# Nanobody designs against an LTXXQ motif family protein

The target is an LTXXQ motif family protein from Bacteroidota.

Target sequence: MIAPIAVAIGLLSFSSTYAQRGDTAAMRQRQEAMMKKMTEDLKLTSVQVDSLTAIQKEFQPKMRDIFMDQSLSREDKQAKIQPLNEERNKRIQAALGDDLYKKYQQWMEDNRPMRRQQ

Starting nanobody, numbered sequentially along the chain: DVQLVESGGGLVQPGGSLRLSCAASGFTLSDLDVGWFRQAPGKEREFIGAIIRKFGEAFYAVSEWGRFTISRDNSKNTLYLQMNSLRPEDTAVYYCAASRLDFANRPSEYDYWGQGTLVTVSS

Backbone model:
Amino acid sequence: MIAPIAVAIGLLSFSSTYAQRGDTAAMRQRQEAMMKKMTEDLKLTSVQVDSLTAIQKEFQPKMRDIFMDQSLSREDKQAKIQPLNEERNKRIQAALGDDLYKKYQQWMEDNRPMRRQQ
Amino acid sequence: DVQLVESGGGLVQPGGSLRLSCAASGFTLSDLDVGWFRQAPGKEREFIGAIIRKFGEAFYAVSEWGRFTISRDNSKNTLYLQMNSLRPEDTAVYYCAASRLDFANRPSEYDYWGQGTLVTVSS
């Protein structure tokens, strides 16, 4: 048998909102650190930082929730995340302009996530 | 001939930090989904997060609480796990893993595994 006693502490509601438990100050702090490094490396203006922050706040939770959804096959995850990623990139390109967007794409290729810190 | 070799584990005090490394050989890290798992004594392997190759972006299990950051250095073909604000409950063997499948977040979906490196968080 598998875990029958763990189920016996079933005072816990199975309707608990798992997504709420994942939205912590530490998760926001990680996102802010990444944005700070990107801003420094790409010399983003405050308006561009605000735009990127808003875009990430809209899209990252959606993409994360799909990735972690146990009811979806991997093919379903790809089908749902791909158009979100395309829309996110389109919004980022509009916010940065074409030249800076190419630098952003290269930055994502070279520097993400954080490199070793000393 | 695919190998993943973890290093950097050890004993650390609560509140401390460690950076784990995973040297890959026999493949290029950017060609696969690559990530980290951990296994505490008496528990199943737990997904921490992975870099999904199609996006080049790390996706994390919600339970890791943002204290861990996954990165890679393509020039060294090495994956990293930066662990901050460590707690005794983070004590586990940490595994680097790679998958030929897309969007894998379960142990059964990962094809290649390192030997593991032990992290002990104790005062």

All structures and binding outcomes here are computed predictions, with no measurements behind them.

## CDR2 and CDR1

The first design changes binder Phe55 to Tyr and Ala58 to Tyr. Predicted binding is reduced, and the starting nanobody remains the incumbent. Phe55 rests against target Ile81 and Asn85, while Ala58 has no consistent partner. The variant cannot be placed reliably on the target. Either the hydroxyl at 55 or the bulk at 58 could be responsible.

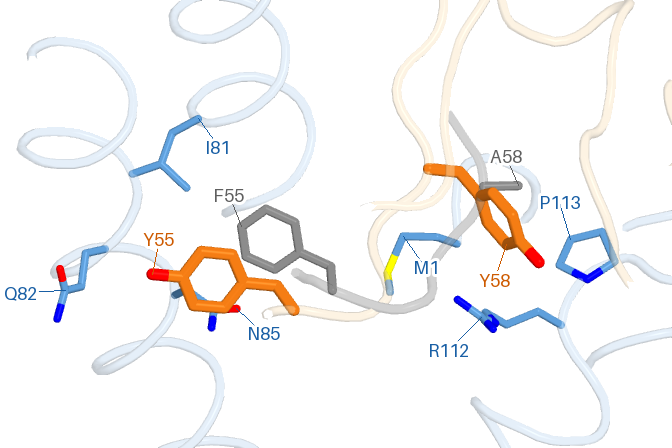
Binder Phe55 to Tyr and Ala58 to Tyr, with old side chains gray, new ones orange, and target residues including Ile81, Gln82 and Asn85 blue. Here and below, any dashes link polar atoms that lie close in one sampled model; the description keeps to bonds found in a majority of the models.

Binder Leu32 to Tyr, in CDR1, is favored by the calculation and joins the incumbent. Neither side chain makes a persistent target contact, but the nanobody shifts and its Trp65 comes to lie against target Asp23. The effect appears indirect, perhaps through the way the loops sit.

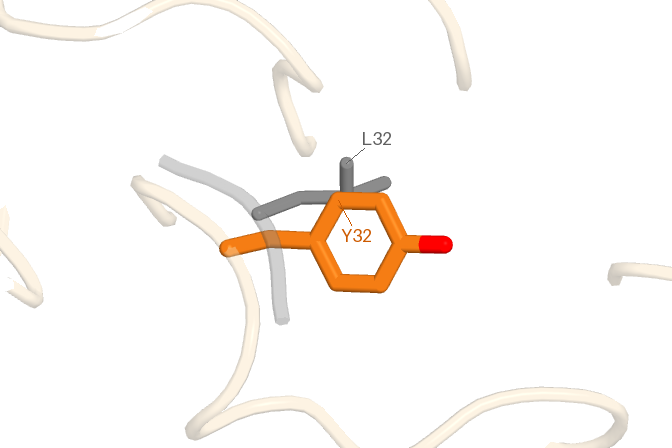
Binder Leu32 to Tyr, with no target residue near enough to show.

Changing binder Lys54 to Leu and Phe55 to Ile improves predicted binding, and both CDR2 replacements are kept. Lys54 only grazes target Gln78, whereas Leu54 packs against it, plausibly using the glutamine's nonpolar methylene groups. Ile55 retains the contacts with target Ile81 and Asn85, so these need no aromatic ring. A salt bridge from binder Glu64 to target Arg30 is lost. Neither replacement can be credited alone.

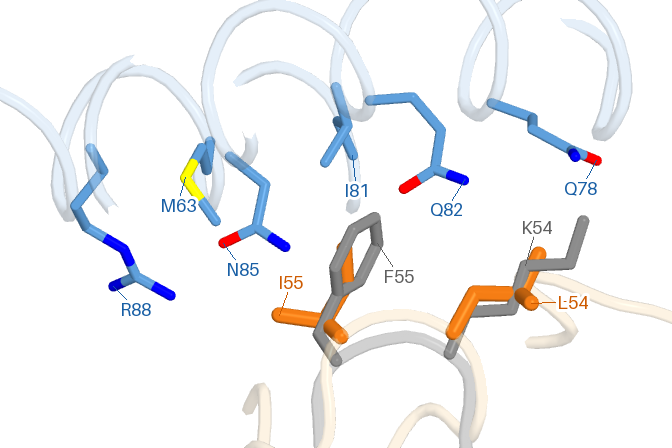
Binder Lys54 to Leu and Phe55 to Ile, with target residues including Gln78, Ile81 and Asn85.

## CDR3 near target Phe67 and Arg74

With binder Leu101 to Ser, predicted binding is essentially unchanged, and the incumbent keeps Leu. Leucine lies against target Arg74; serine still touches that residue and adds a hydrogen bond to it. Arginine offers both a hydrocarbon stem and a polar tip, which may let either side chain serve.

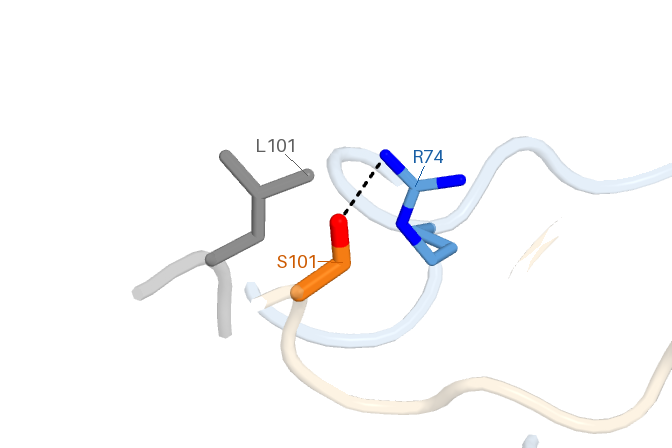
Binder Leu101 to Ser beside target Arg74.

Binder Asn105 to Lys is strongly disfavored by the calculation and is dropped. Asn105 nestles against target Phe67 and hydrogen-bonds to both its backbone and target Lys77. The variant has no dependable bound arrangement. Lysine's side chain is longer and cannot accept a hydrogen bond, so it probably breaks this network while bringing positive charge near target Lys77.

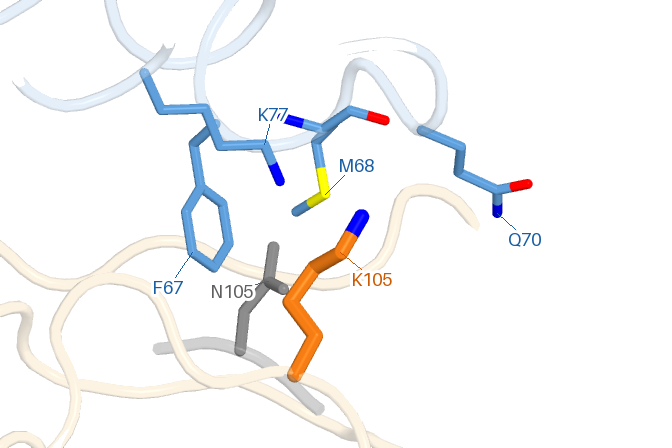
Binder Asn105 to Lys with target Phe67, Met68, Gln70 and Lys77.

## Along CDR2

Replacing binder Leu54 with Ile reduces predicted binding, so Leu stays. Packing on target Gln78 gives way to glancing contact with Gln78, Gln82 and Asn85. Binder Glu57 also loses its hydrogen bond to target Gln60, and binder Arg106 comes close to the likewise positive target Lys77. Leu and Ile are isomers, which suggests that the position of the branch matters here.

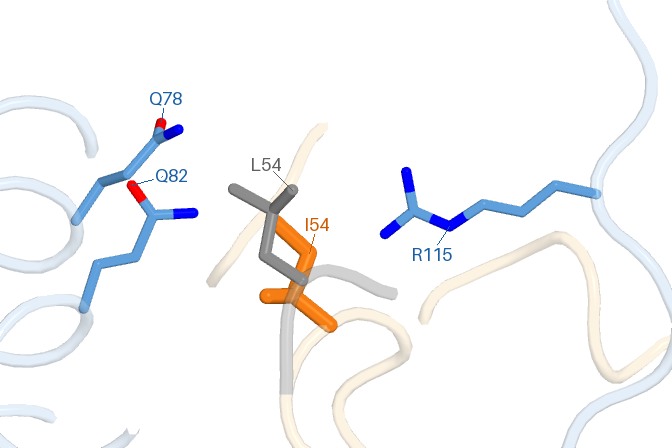
Binder Leu54 to Ile with target Gln78, Gln82 and Arg115.

The next design changes binder Gly56 to Val; the calculation favors it, and it becomes the incumbent. Glycine's backbone hydrogen bond to target Asn111 is exchanged for packing on target Met108 and Glu109. A side chain here apparently reaches helical surface that glycine leaves unused.

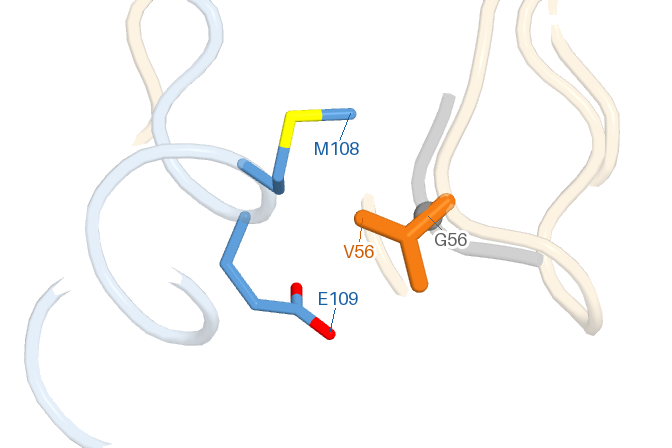
Binder Gly56 to Val beside target Met108 and Glu109.

Binder Phe59 to Tyr sharply reduces predicted binding, and the incumbent stands. The phenyl ring sits against target Met63, Arg64 and Phe67, while the tyrosine design yields no trustworthy complex. Only a hydroxyl is added, suggesting a snug, largely nonpolar site with no room or partner for it.

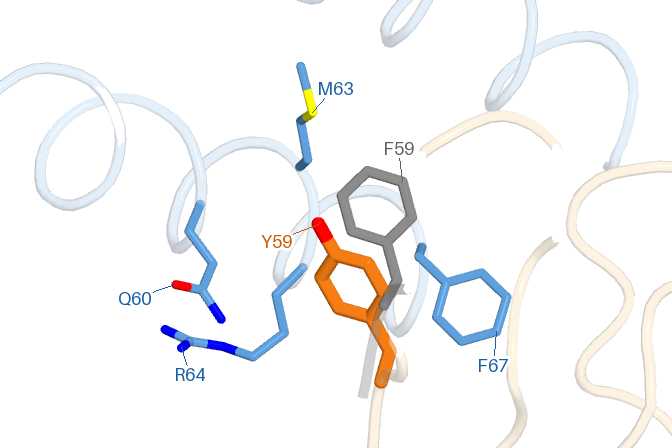
Binder Phe59 to Tyr with target Gln60, Met63, Arg64 and Phe67.

A design pairing binder Ser30 to Arg, in CDR1, with Phe59 to Pro is strongly disfavored by the calculation and set aside. Ser30 has no regular target contact, and the variant's placement is too uncertain to interpret. Proline removes the ring that meets target Met63, Arg64 and Phe67 and constrains the backbone. That is a likely cause, although binder Arg30 may contribute.

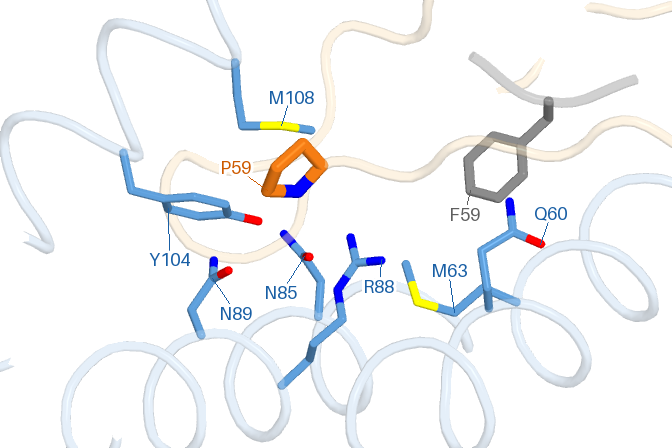
Binder Phe59 to Pro, overlaid on the earlier design's pose, with target residues including Gln60, Met63 and Arg88.

## CDR3 and the target helix around Ile81

For binder Phe103 to Leu, predicted binding is reduced, and Phe is retained. Both side chains touch target Phe67, Lys77, Gln78 and Ile81. Elsewhere, binder Leu54 gains a backbone hydrogen bond to target Asn85, while binder Ile55 loses contact with target Ile81. The smaller leucine may fill the same space less completely and disturb the neighboring CDR2 packing.

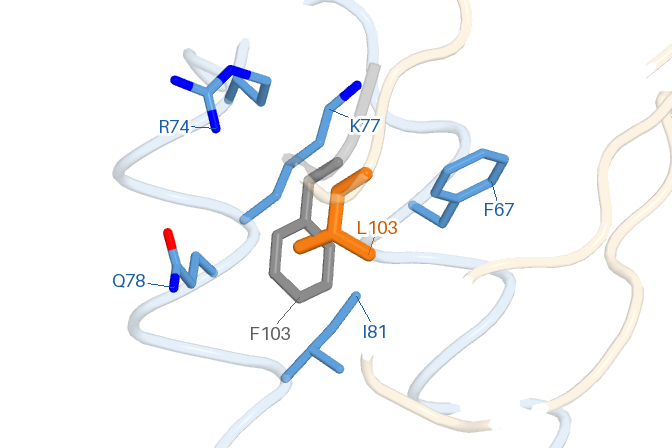
Binder Phe103 to Leu among target Phe67, Arg74, Lys77, Gln78 and Ile81.

Binder Leu101 to Trp together with Phe103 to Thr greatly reduces predicted binding; neither is carried forward. In the incumbent, Leu101 meets target Arg74 and Phe103 spans the patch between target Phe67 and Ile81. No reliable geometry emerges for the variant. Small, polar threonine probably covers that patch poorly, but its effect cannot be separated from that of the bulky tryptophan.

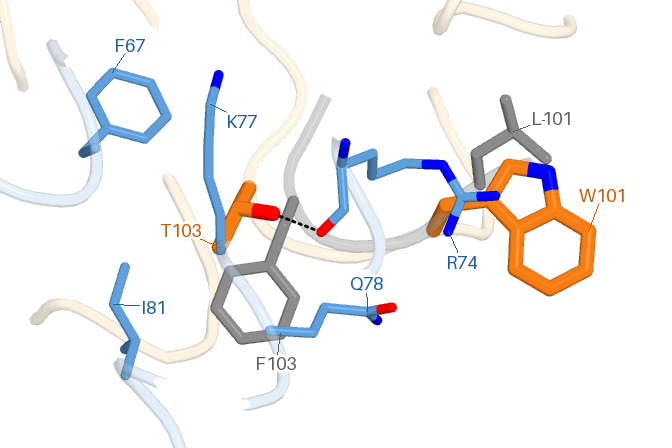
Binder Leu101 to Trp and Phe103 to Thr with target Phe67, Arg74, Lys77, Gln78 and Ile81.

## CDR2 near target Met63 and Met108

Binder Phe59 to Ser is heavily disfavored by the calculation, leaving the incumbent in place. The model cannot settle on a bound position, and serine seems too small and polar to replace the ring against target Met63, Arg64 and Phe67. Together with the tyrosine result, this points to narrow requirements at position 59.

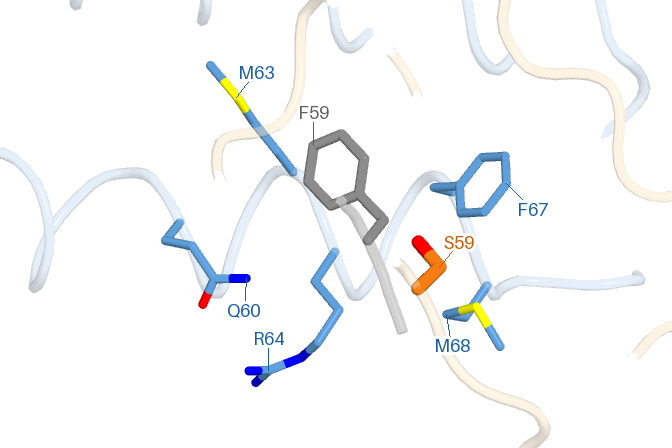
Binder Phe59 to Ser with target Gln60, Met63, Arg64, Phe67 and Met68.

With binder Val56 to Asn, predicted binding is improved, making this design the incumbent. Asparagine lies against target Met108 and Glu109 just as valine does, so the contacts do not explain the gain. Its amide may suit a partly exposed site, or it may better tolerate a loop conformation originally held by glycine.

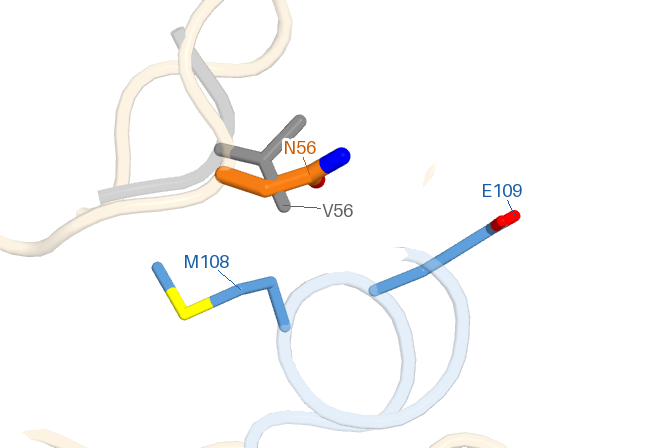
Binder Val56 to Asn beside target Met108 and Glu109.

## The target surface from Met63 to Lys77

Changing binder Leu101 to Lys and Arg106 to Ser, both in CDR3, leaves predicted binding about the same, and the incumbent is kept. Lys101 preserves the packing on target Arg74. Ser106 gives up arginine's hydrogen bonds to target Gln70 but also removes a positive charge near target Lys77. Binder Glu109 gains a salt bridge to target Arg74, while binder Ser63 leaves target Met27. These gains and losses may cancel.

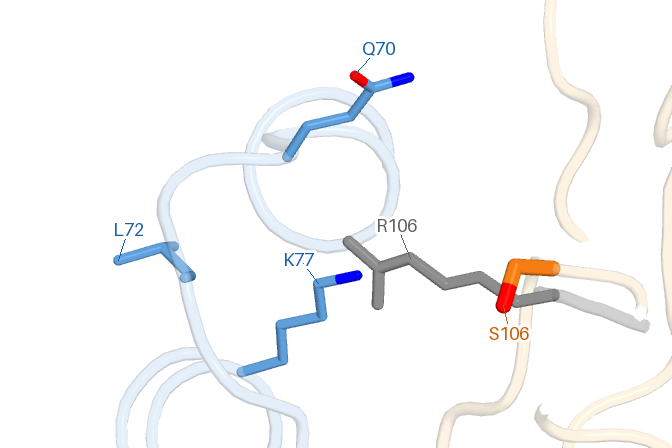
Binder Arg106 to Ser with target Gln70, Leu72 and Lys77.

Binder Phe59 to Ile combined with Leu101 to Tyr is strongly disfavored by the calculation and is not adopted. Ile59 still touches target Arg64 and Phe67 but no longer reaches Met63, while Tyr101 stays on target Arg74. Binder Ile55 loses target Ile81, and binder Asp102 loses its backbone hydrogen bond to target Arg74. A new hydrogen bond from binder Asn56 to the target Met108 backbone and a salt bridge from binder Glu109 to target Arg74 evidently do not compensate. The other results at 59 make the missing ring the likelier cause, though this design does not isolate it.

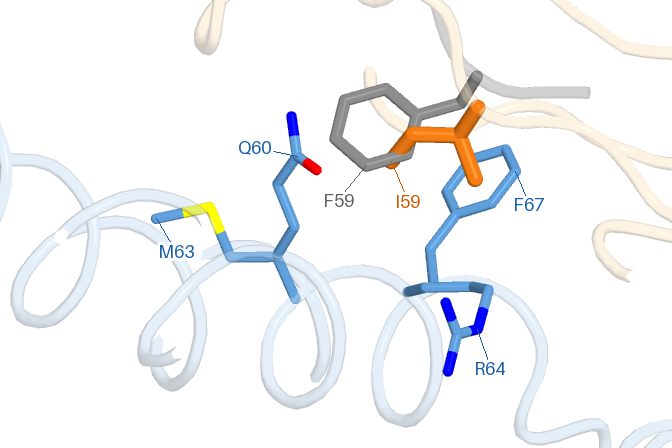
Binder Phe59 to Ile with target Gln60, Met63, Arg64 and Phe67.

## The whole interface

The best design overall carries Leu32 to Tyr, Lys54 to Leu, Phe55 to Ile and Gly56 to Asn. Its predicted binding is greatly improved over the start, and its interface is modelled with confidence.

Final sequence: DVQLVESGGGLVQPGGSLRLSCAASGFTLSDYDVGWFRQAPGKEREFIGAIIRLINEAFYAVSEWGRFTISRDNSKNTLYLQMNSLRPEDTAVYYCAASRLDFANRPSEYDYWGQGTLVTVSS

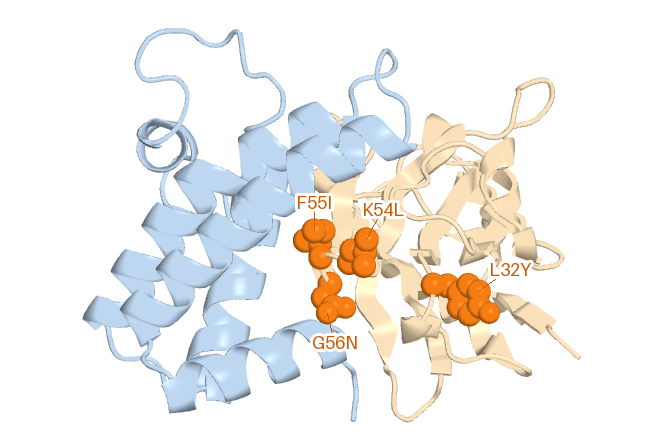
The final complex, with the target pale blue, the binder pale orange, and side chains that differ from the start as orange spheres.

The predictions favor a binder that surrounds target Phe67 with its own Phe47, Ile52, Phe59, Phe103 and Asn105, although the first two are untested. They prefer phenyl rings at binder positions 59 and 103 and a short, hydrogen-bonding amide at 105.

In CDR2, they favor Leu54 against target Gln78, accompanied by Ile55 against target Ile81 and Asn85. At binder position 56, facing target Met108 and Glu109, Asn ranks above Val, and Val above Gly. Binder Tyr32 appears to help indirectly. Position 101 is more permissive, accepting Ser alone or Lys alongside Ser106 without predicted gain.

The calculations argue against adding a hydroxyl to binder Phe59 or removing its ring, shrinking Phe103, placing Lys at 105, or exchanging Leu54 for Ile.